Designing a nanobody against FliS

The target is FliS from Nitrospinota, a chaperone that escorts flagellin for export. The sequence used may cover just one domain.

Target sequence: MVPNNYYNEYRRNQISTSSQGKLILMMYDGAIQFAGMAAKALDADDLPKKGKYIQKTHDIINELSCSLDVKKGGEVAVKLENLYQFILNQLILANIKSDRKALDSTIRILVVLREAWETIINKTAHSAGSPASQPGAPAPQSITAKC

Starting nanobody: DVQLVESGGGLVQAGGSLRLSCAASGFTFSRYIMYWGRQAPGKGREWVSGISPRGGFRAYASSVKGRFTISRDNAKNTLYLQMNNLKPEDTALYYCVKYDLLALLLGLSSSEYDYWGQGTQVTVSS

Computed backbone of the complex, before any changes:
Amino acid sequence: MVPNNYYNEYRRNQISTSSQGKLILMMYDGAIQFAGMAAKALDADDLPKKGKYIQKTHDIINELSCSLDVKKGGEVAVKLENLYQFILNQLILANIKSDRKALDSTIRILVVLREAWETIINKTAHSAGSPASQPGAPAPQSITAKC
Amino acid sequence: DVQLVESGGGLVQAGGSLRLSCAASGFTFSRYIMYWGRQAPGKGREWVSGISPRGGFRAYASSVKGRFTISRDNAKNTLYLQMNNLKPEDTALYYCVKYDLLALLLGLSSSEYDYWGQGTQVTVSS
């Protein structure tokens, strides 16, 4: 059973050295871990523990969904929000119907999303090249002028 | 419209403590990832700590983990940084930052989408 040890070691190294993307990766890692704990609890017929970890997973996905401003992000942001909504619905079904397949599907999707985010974070860190921003300057007026 | 006003900085001896505050307005505070950044004299900006919109997840730079605690009060639109066991290397201008998850998703520079306050100075004497 090699994948869990490799994943935890890789995640630990990435989080300890990454900058602005660190929190996002930690949220995905937490969601995957809690969903896995829910799956183990379901296999053991421990319904209270299953419900607890499904709720923790649901809370994390809800925070990620809440953080996404789809009005600014166009089609990519809409697709990502739709995936979060699908996961939230699967977690409800996993809890109400004790549906192990819904939980497995959730875990697989979260792993794919985590890998995609890690790729984006690493690419942004390398490609930024760091034009030194002026310290303390607020962002310019980033939205269109007041209509 | 977005305003982030940091306070609570000052001069403190090594080993001491400070609590930074950031009053936020002009956006729905409870829907945004927030973080603290800092800039030491002659150095670039450094990410210090971040917190999820509802406070369920917190992350820290390795240099401050175990000494600093980030928190938020969404009812008061306020972000906090409790800094304990301060060291001279913690001397910096500390910034409250509104994080833009969408900018990261699109591969855009954080300076283009993140909003930074003016900062509060923390000076730790040896």

The site is mostly helical, taking in target residues S19 to M27, I60 to L80 and W117 to T124. Numbering runs sequentially along each chain, not by an antibody scheme. All structures and binding effects here, however plausible, are computed predictions rather than measurements. Each design is compared with the best so far, called the reference, and replacements are always in the binder.

1. Problem: A59 in CDR2 rests on target K22, L23 and M26, while Y99 in CDR3 lies against target Q20 and hydrogen-bonds to its backbone. Would the nanobody bind better or worse after A59T/Y99H? Solution: Neither; predicted binding is similar, and the reference stays. T59 keeps the same neighbours, while H99 gives up Q20 and only grazes target I24. That hydrogen bond may be dispensable.

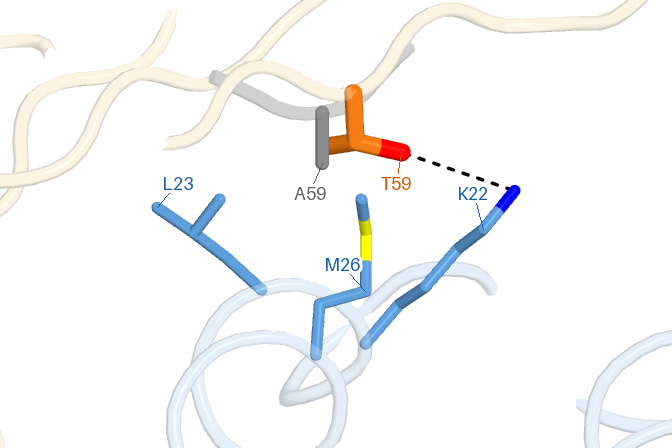
A59T beside target K22, L23 and M26, with the old side chain gray, the new one orange and target residues blue. Each close-up shows one of several predicted models, with close polar atoms joined by dashes; the discussion ignores those that don't recur across predictions.

2. Problem: I33 in CDR1 contacts target L23, and L105 in CDR3 sits against target V76, L80 and W117. How is binding affected by I33Q/L105I? Solution: Negatively, by prediction, and no reliable pose emerges. A polar amide may suit L23 poorly, or isoleucine's branching may misfit the other hydrophobic patch; the pair cannot tell us which.

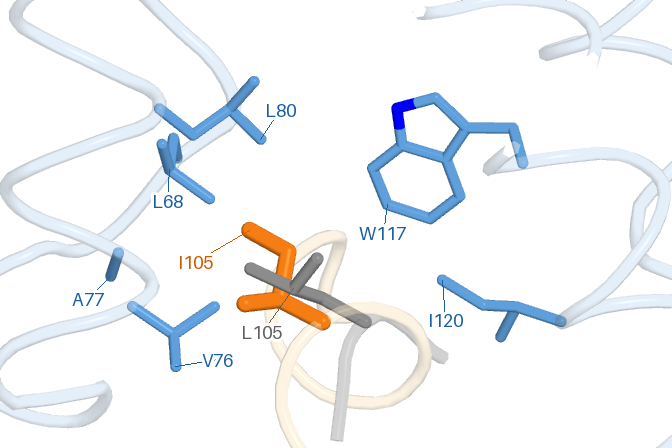
L105I laid onto the earlier pose, near target V76, L80 and W117.

3. Problem: I33 leans on target L23, and S110 in CDR3 just brushes target Q20. Would ordering I33K/S110P give us a better binder? Solution: No, a far worse one is predicted, with no dependable placement. Lysine probably brings an unwelcome charge to a hydrophobic contact, though proline could also distort CDR3.

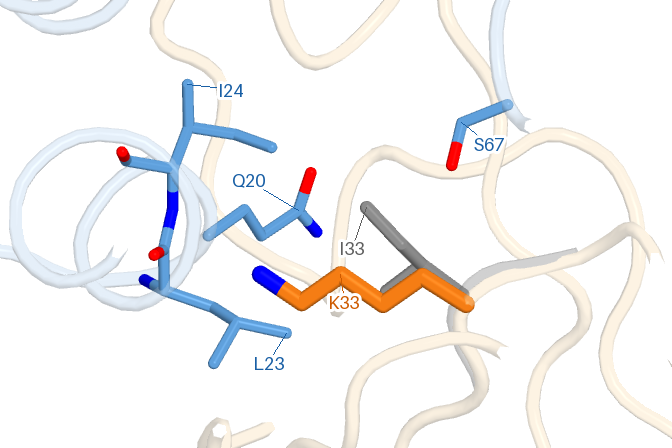
I33K laid onto the earlier pose, near target Q20, L23 and I24.

4. Problem: I51 in CDR2 hardly reaches target L23, and G107 in CDR3 hardly reaches target T124. Is it true that I51H/G107M would leave binding unaffected? Solution: No, predicted binding drops, and the pose is uncertain. Such faint contacts do not explain the loss; either residue may be supporting the shape of its loop.

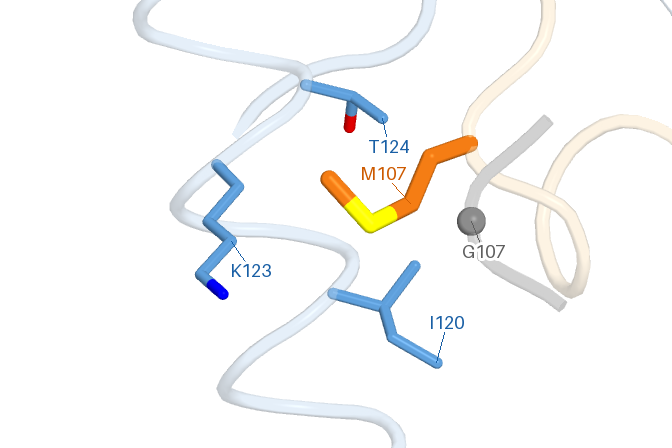
G107M near target I120, K123 and T124.

5. Problem: Y99 both touches target Q20 and hydrogen-bonds to its backbone. True or false: relative to the reference, Y99F would favor binding. Solution: True in the model, and this becomes the reference. The nanobody shifts, and F99 lies against target Q20 and I24. The hydroxyl's bond is gone, as is the one from binder Y35 to Q20, so nonpolar packing seems worth more here. The smaller, more polar histidine of design 1 scarcely reaches I24.

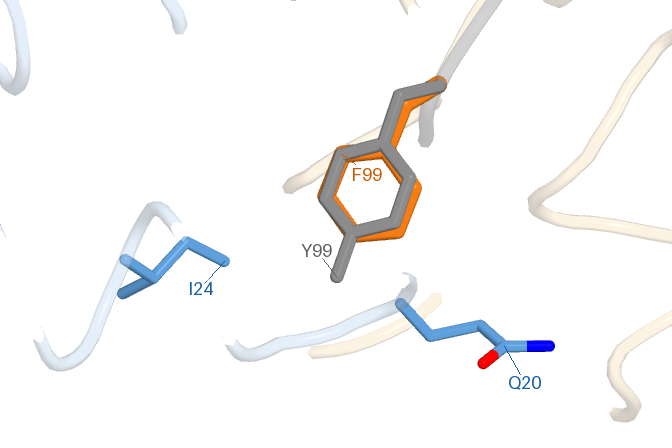
Y99F beside target Q20 and I24, with the old binder laid onto the new pose.

6. Problem: I33 rests against target L23. Choose one label for I33E: beneficial, detrimental or neutral. Solution: Detrimental, with a large predicted loss and no trustworthy pose. This replacement comes alone, so it implicates position 33 directly. Burying a carboxylate against leucine is probably costly, and the glutamine and lysine designs fit the same aversion to polar groups.

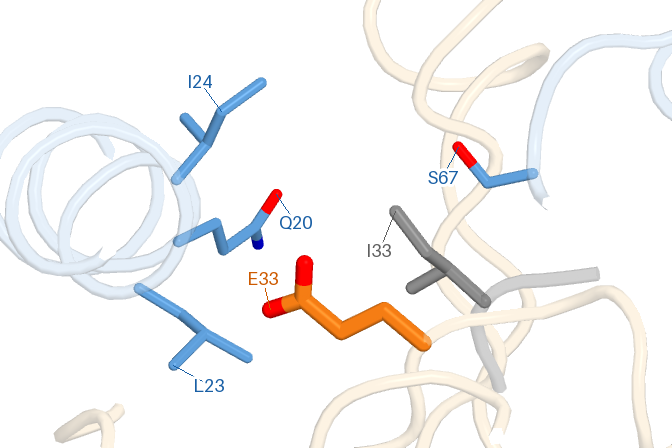
I33E near target Q20, L23 and I24.

7. Problem: G56 in CDR2 makes a backbone hydrogen bond to target E63. Would the nanobody bind better or worse after G56L? Solution: Neither, it should be similar. L56 keeps the bond and adds contact with target D59 and E63. These acidic neighbours presumably offer a leucine little reward.

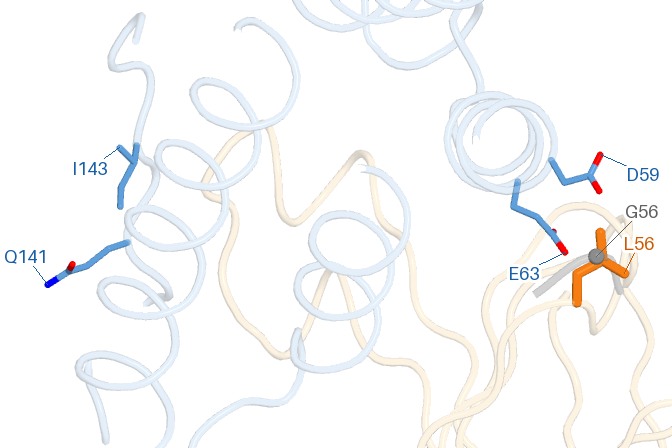
G56L beside target D59 and E63.

8. Problem: L101 in CDR3 nestles among target I24, S67 and W117. How is binding affected by L101W? Solution: It isn't, really, in the prediction. W101 also reaches target L64, L68 and L80 and hydrogen-bonds to S67. But as the pose adjusts, binder F99, L102 and L105 lose target I24, K72 and L80, respectively, so gains and losses may cancel.

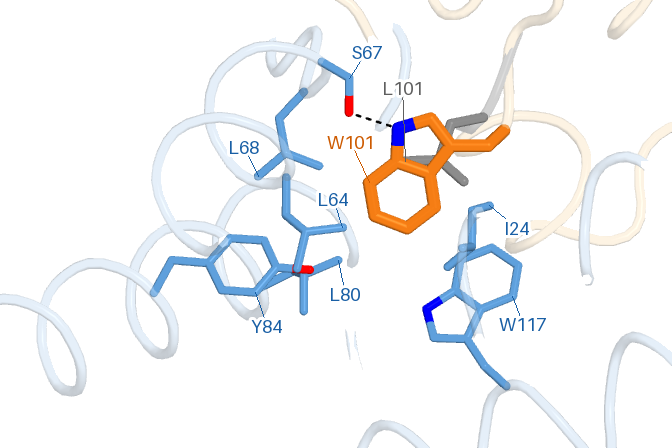
L101W among target I24, L64, S67, L80 and W117, with the old binder laid onto the new pose.

9. Problem: L102 in CDR3 touches target K72 and G73. Would ordering L102G give us a better binder? Solution: No, we expect an equivalent one. G102 only skims target L68 and G73, while binder L105 picks up target A77 and binder R31 loses a bond to the target L68 backbone. This leucine side chain apparently contributes little.

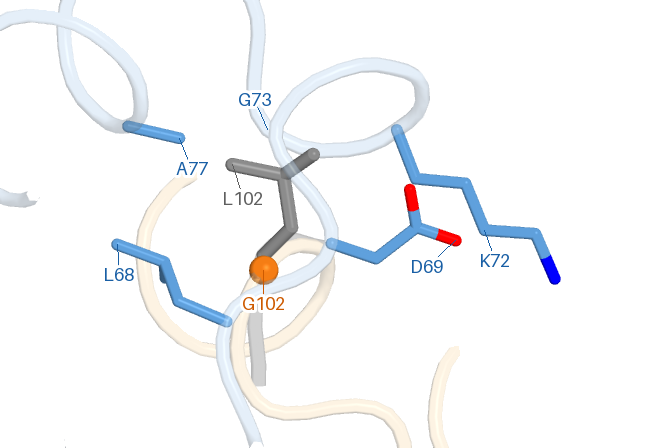
L102G near target L68, K72 and G73.

10. Problem: R58 in CDR2 makes only glancing contact with target M26. Is it true that R58N would leave binding unaffected? Solution: Yes, predicted binding is essentially unchanged. N58 is just as marginal, now near target L23, suggesting that this charge matters little to the interface.

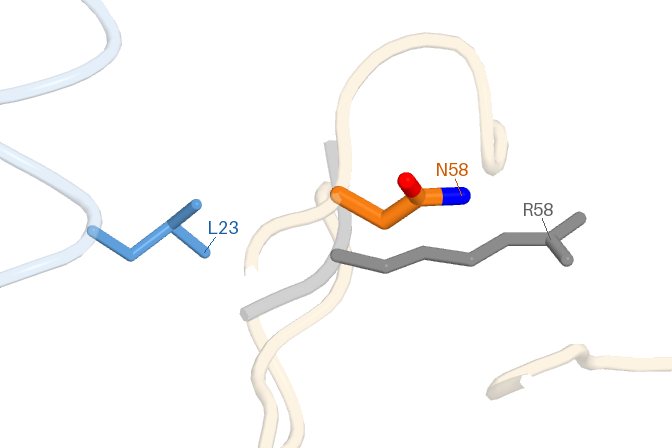
R58N near target L23.

11. Problem: F57 in CDR2 covers target L23, M26, M27 and I60, while L104 in CDR3 meets target W117 and I120. True or false: F57L/L104H would favor binding. Solution: False; it is predicted to disfavor binding strongly, leaving no credible pose. Two hydrophobic patches change at once. Polar histidine beside W117 is a reasonable suspect, but leucine's fit at 57 is not tested separately.

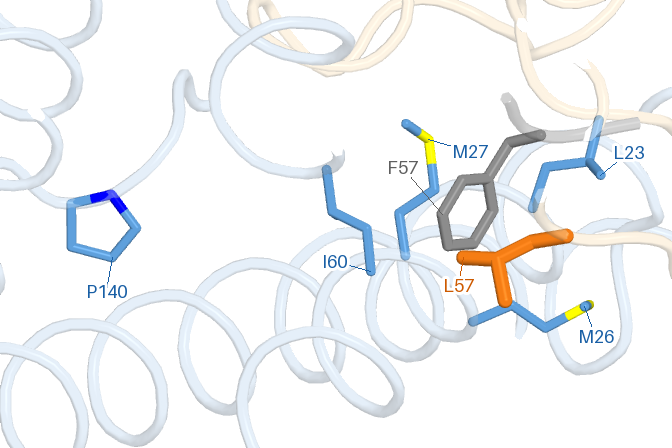
F57L near target L23, M26, M27 and I60.

12. Problem: S30 in CDR1 lies at the fringe of target C66. Is S30P beneficial, detrimental or neutral? Solution: Neutral, as computed. P30 stays peripheral, which probably explains the tolerance. A new backbone hydrogen bond from binder Y60 to target K22 brings no evident gain.

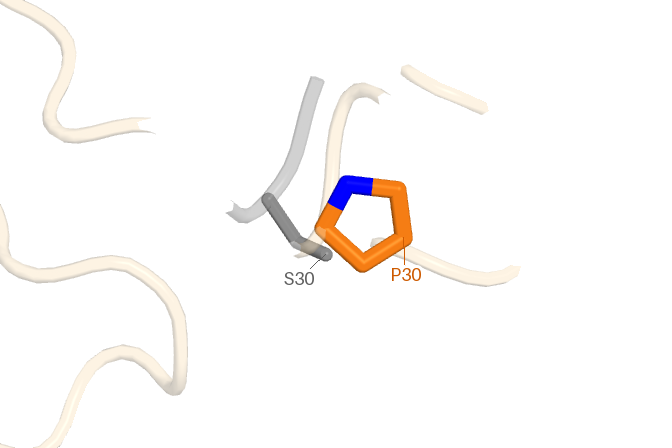
S30P, with no target residue close enough to be drawn.

13. Problem: L101 contacts target I24, S67 and W117, and Y113 in CDR3 contacts target Q20 and T124. Would the nanobody bind better or worse after L101I/Y113W? Solution: Neither, predicted binding is comparable. Both new residues keep the old partners, likely because each preserves its predecessor's aliphatic or aromatic character. The reference is still the Y99F design.

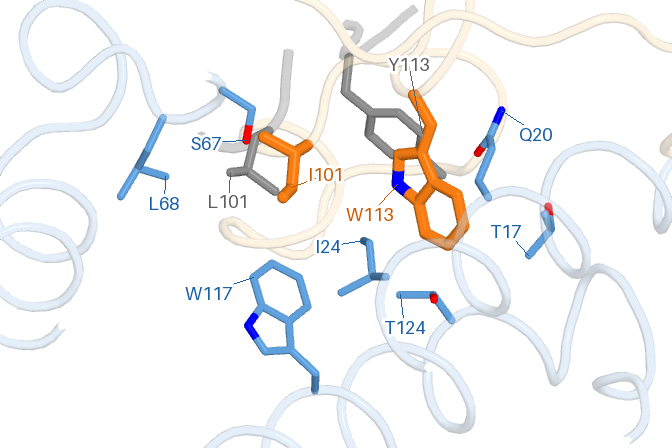
L101I/Y113W near target Q20, I24, S67, W117 and T124.

14. Problem: I33 touches target L23, and L102 touches target K72 and G73. How is binding affected by I33L/L102M? Solution: Positively, in the model, and both replacements enter the reference. L33 spans target L23 and I24, M102 lies along target L68, D69 and K72, and binder R31 gains a hydrogen bond to the target C66 backbone. Staying hydrophobic at 33 while reaching further plausibly helps, though the credit cannot be divided.

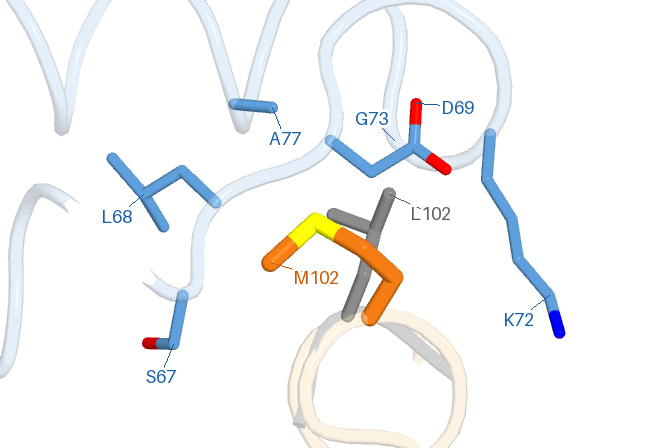
L102M beside target L68, D69 and K72.

15. Problem: In CDR2, G50 barely meets target L23, and the backbone of R54 hydrogen-bonds to target E63. Would ordering G50L/R54V give us a better binder? Solution: No, the prediction is a far worse binder. V54 keeps the backbone bond. L50 now presses on L23, while binder L33 loses target L23 and I24, and binder R31 loses its bond to target C66. Crowding at 50 may be responsible, as may removing a positive charge near E63.

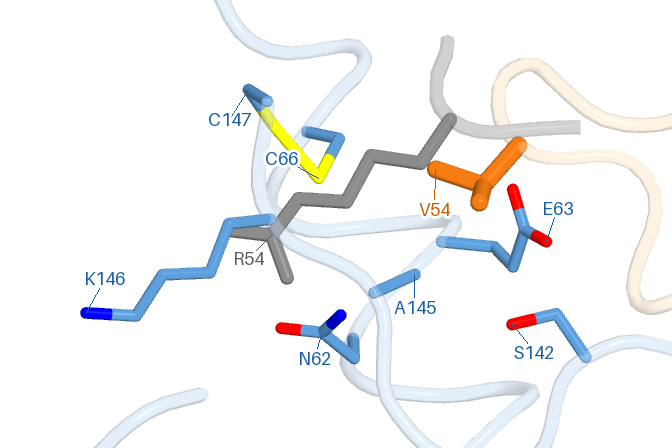
R54V near target N62, E63 and C66.

16. Problem: L104 lies on target W117, I120 and I121, and L105 on target V76 and W117. Is it true that L104N/L105M would leave binding unaffected? Solution: No, it is expected to drop. N104 makes only faint contacts, while M105 keeps W117 and trades V76 for target L80. As with histidine in design 11, a polar residue at 104 probably serves this hydrophobic surface badly, though neither is tested alone.

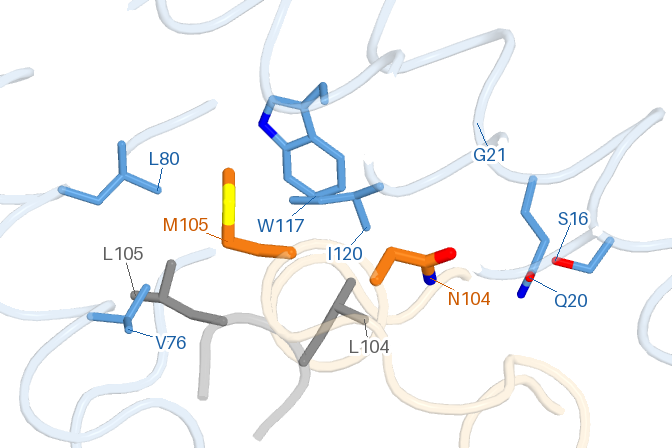
L104N/L105M near target V76, L80, W117 and I120.

17. Problem: F57 covers target L23, M26, M27 and I60, and M102 runs along target L68, D69 and K72. True or false: F57I/M102T would favor binding. Solution: True, by a large predicted margin, and both are kept. I57 holds L23, M27 and I60, while T102 touches D69 and K72 and hydrogen-bonds to the D69 backbone. Binder L104, L105 and L106 gain target T124, A77 and G73, respectively, although binder L33 loses target I24. The smaller side chains may let the nanobody seat better, but neither replacement is isolated.

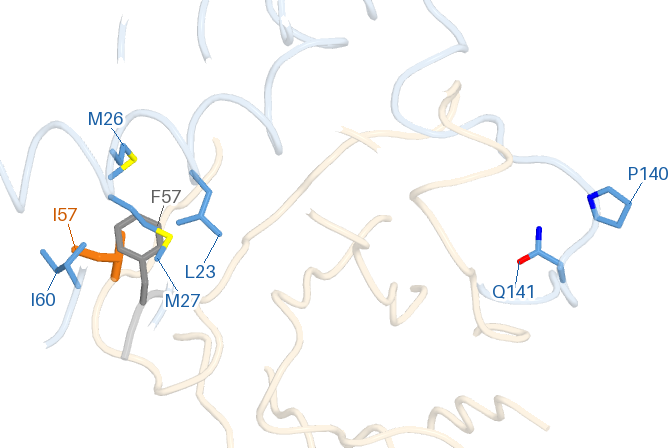
F57I beside target L23, M26, M27 and I60.

The best design overall carries I33L/F57I/Y99F/L102T. It is predicted to bind far better than the start, with a confidently modelled interface.

Final sequence: DVQLVESGGGLVQAGGSLRLSCAASGFTFSRYLMYWGRQAPGKGREWVSGISPRGGIRAYASSVKGRFTISRDNAKNTLYLQMNNLKPEDTALYYCVKFDLTALLLGLSSSEYDYWGQGTQVTVSS

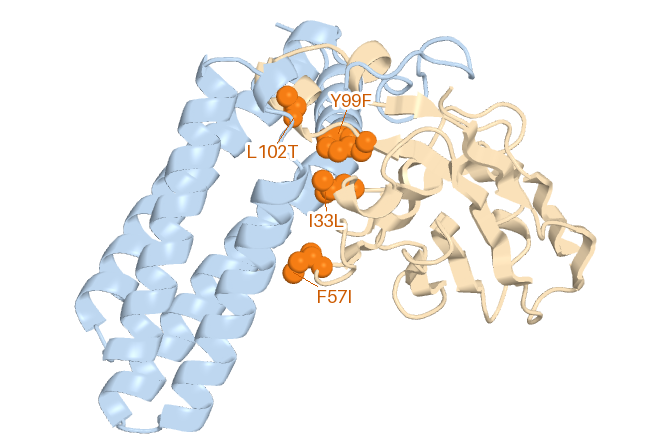
The final complex, with the target pale blue, the binder pale orange and side chains that differ from the start as orange spheres.

What does this target want? The predictions favor hydrophobic side chains on two patches. At target L23, I24, M27 and I60, they favor leucine at binder position 33, isoleucine at 57 and phenylalanine at 99. Around target V76, L80, W117 and I120, they favor keeping binder L104 and L105, with a hydrophobic residue at 101, where extra bulk gains nothing.

Polar contacts complete the modelled interface. Binder S52 and the backbones of R54 and G56 bond to target E63, binder R31 bonds to the target backbone at C66 and L68, and binder D100 pairs with target K72. Position 102 is permissive, with a small hydrogen-bonding threonine in the best design.

Above all, the predictions argue against charge at binder position 33. With less certainty, since these come from paired replacements, they also discourage polar residues at 33 and 104, bulk at 50 or 107, and giving up R54.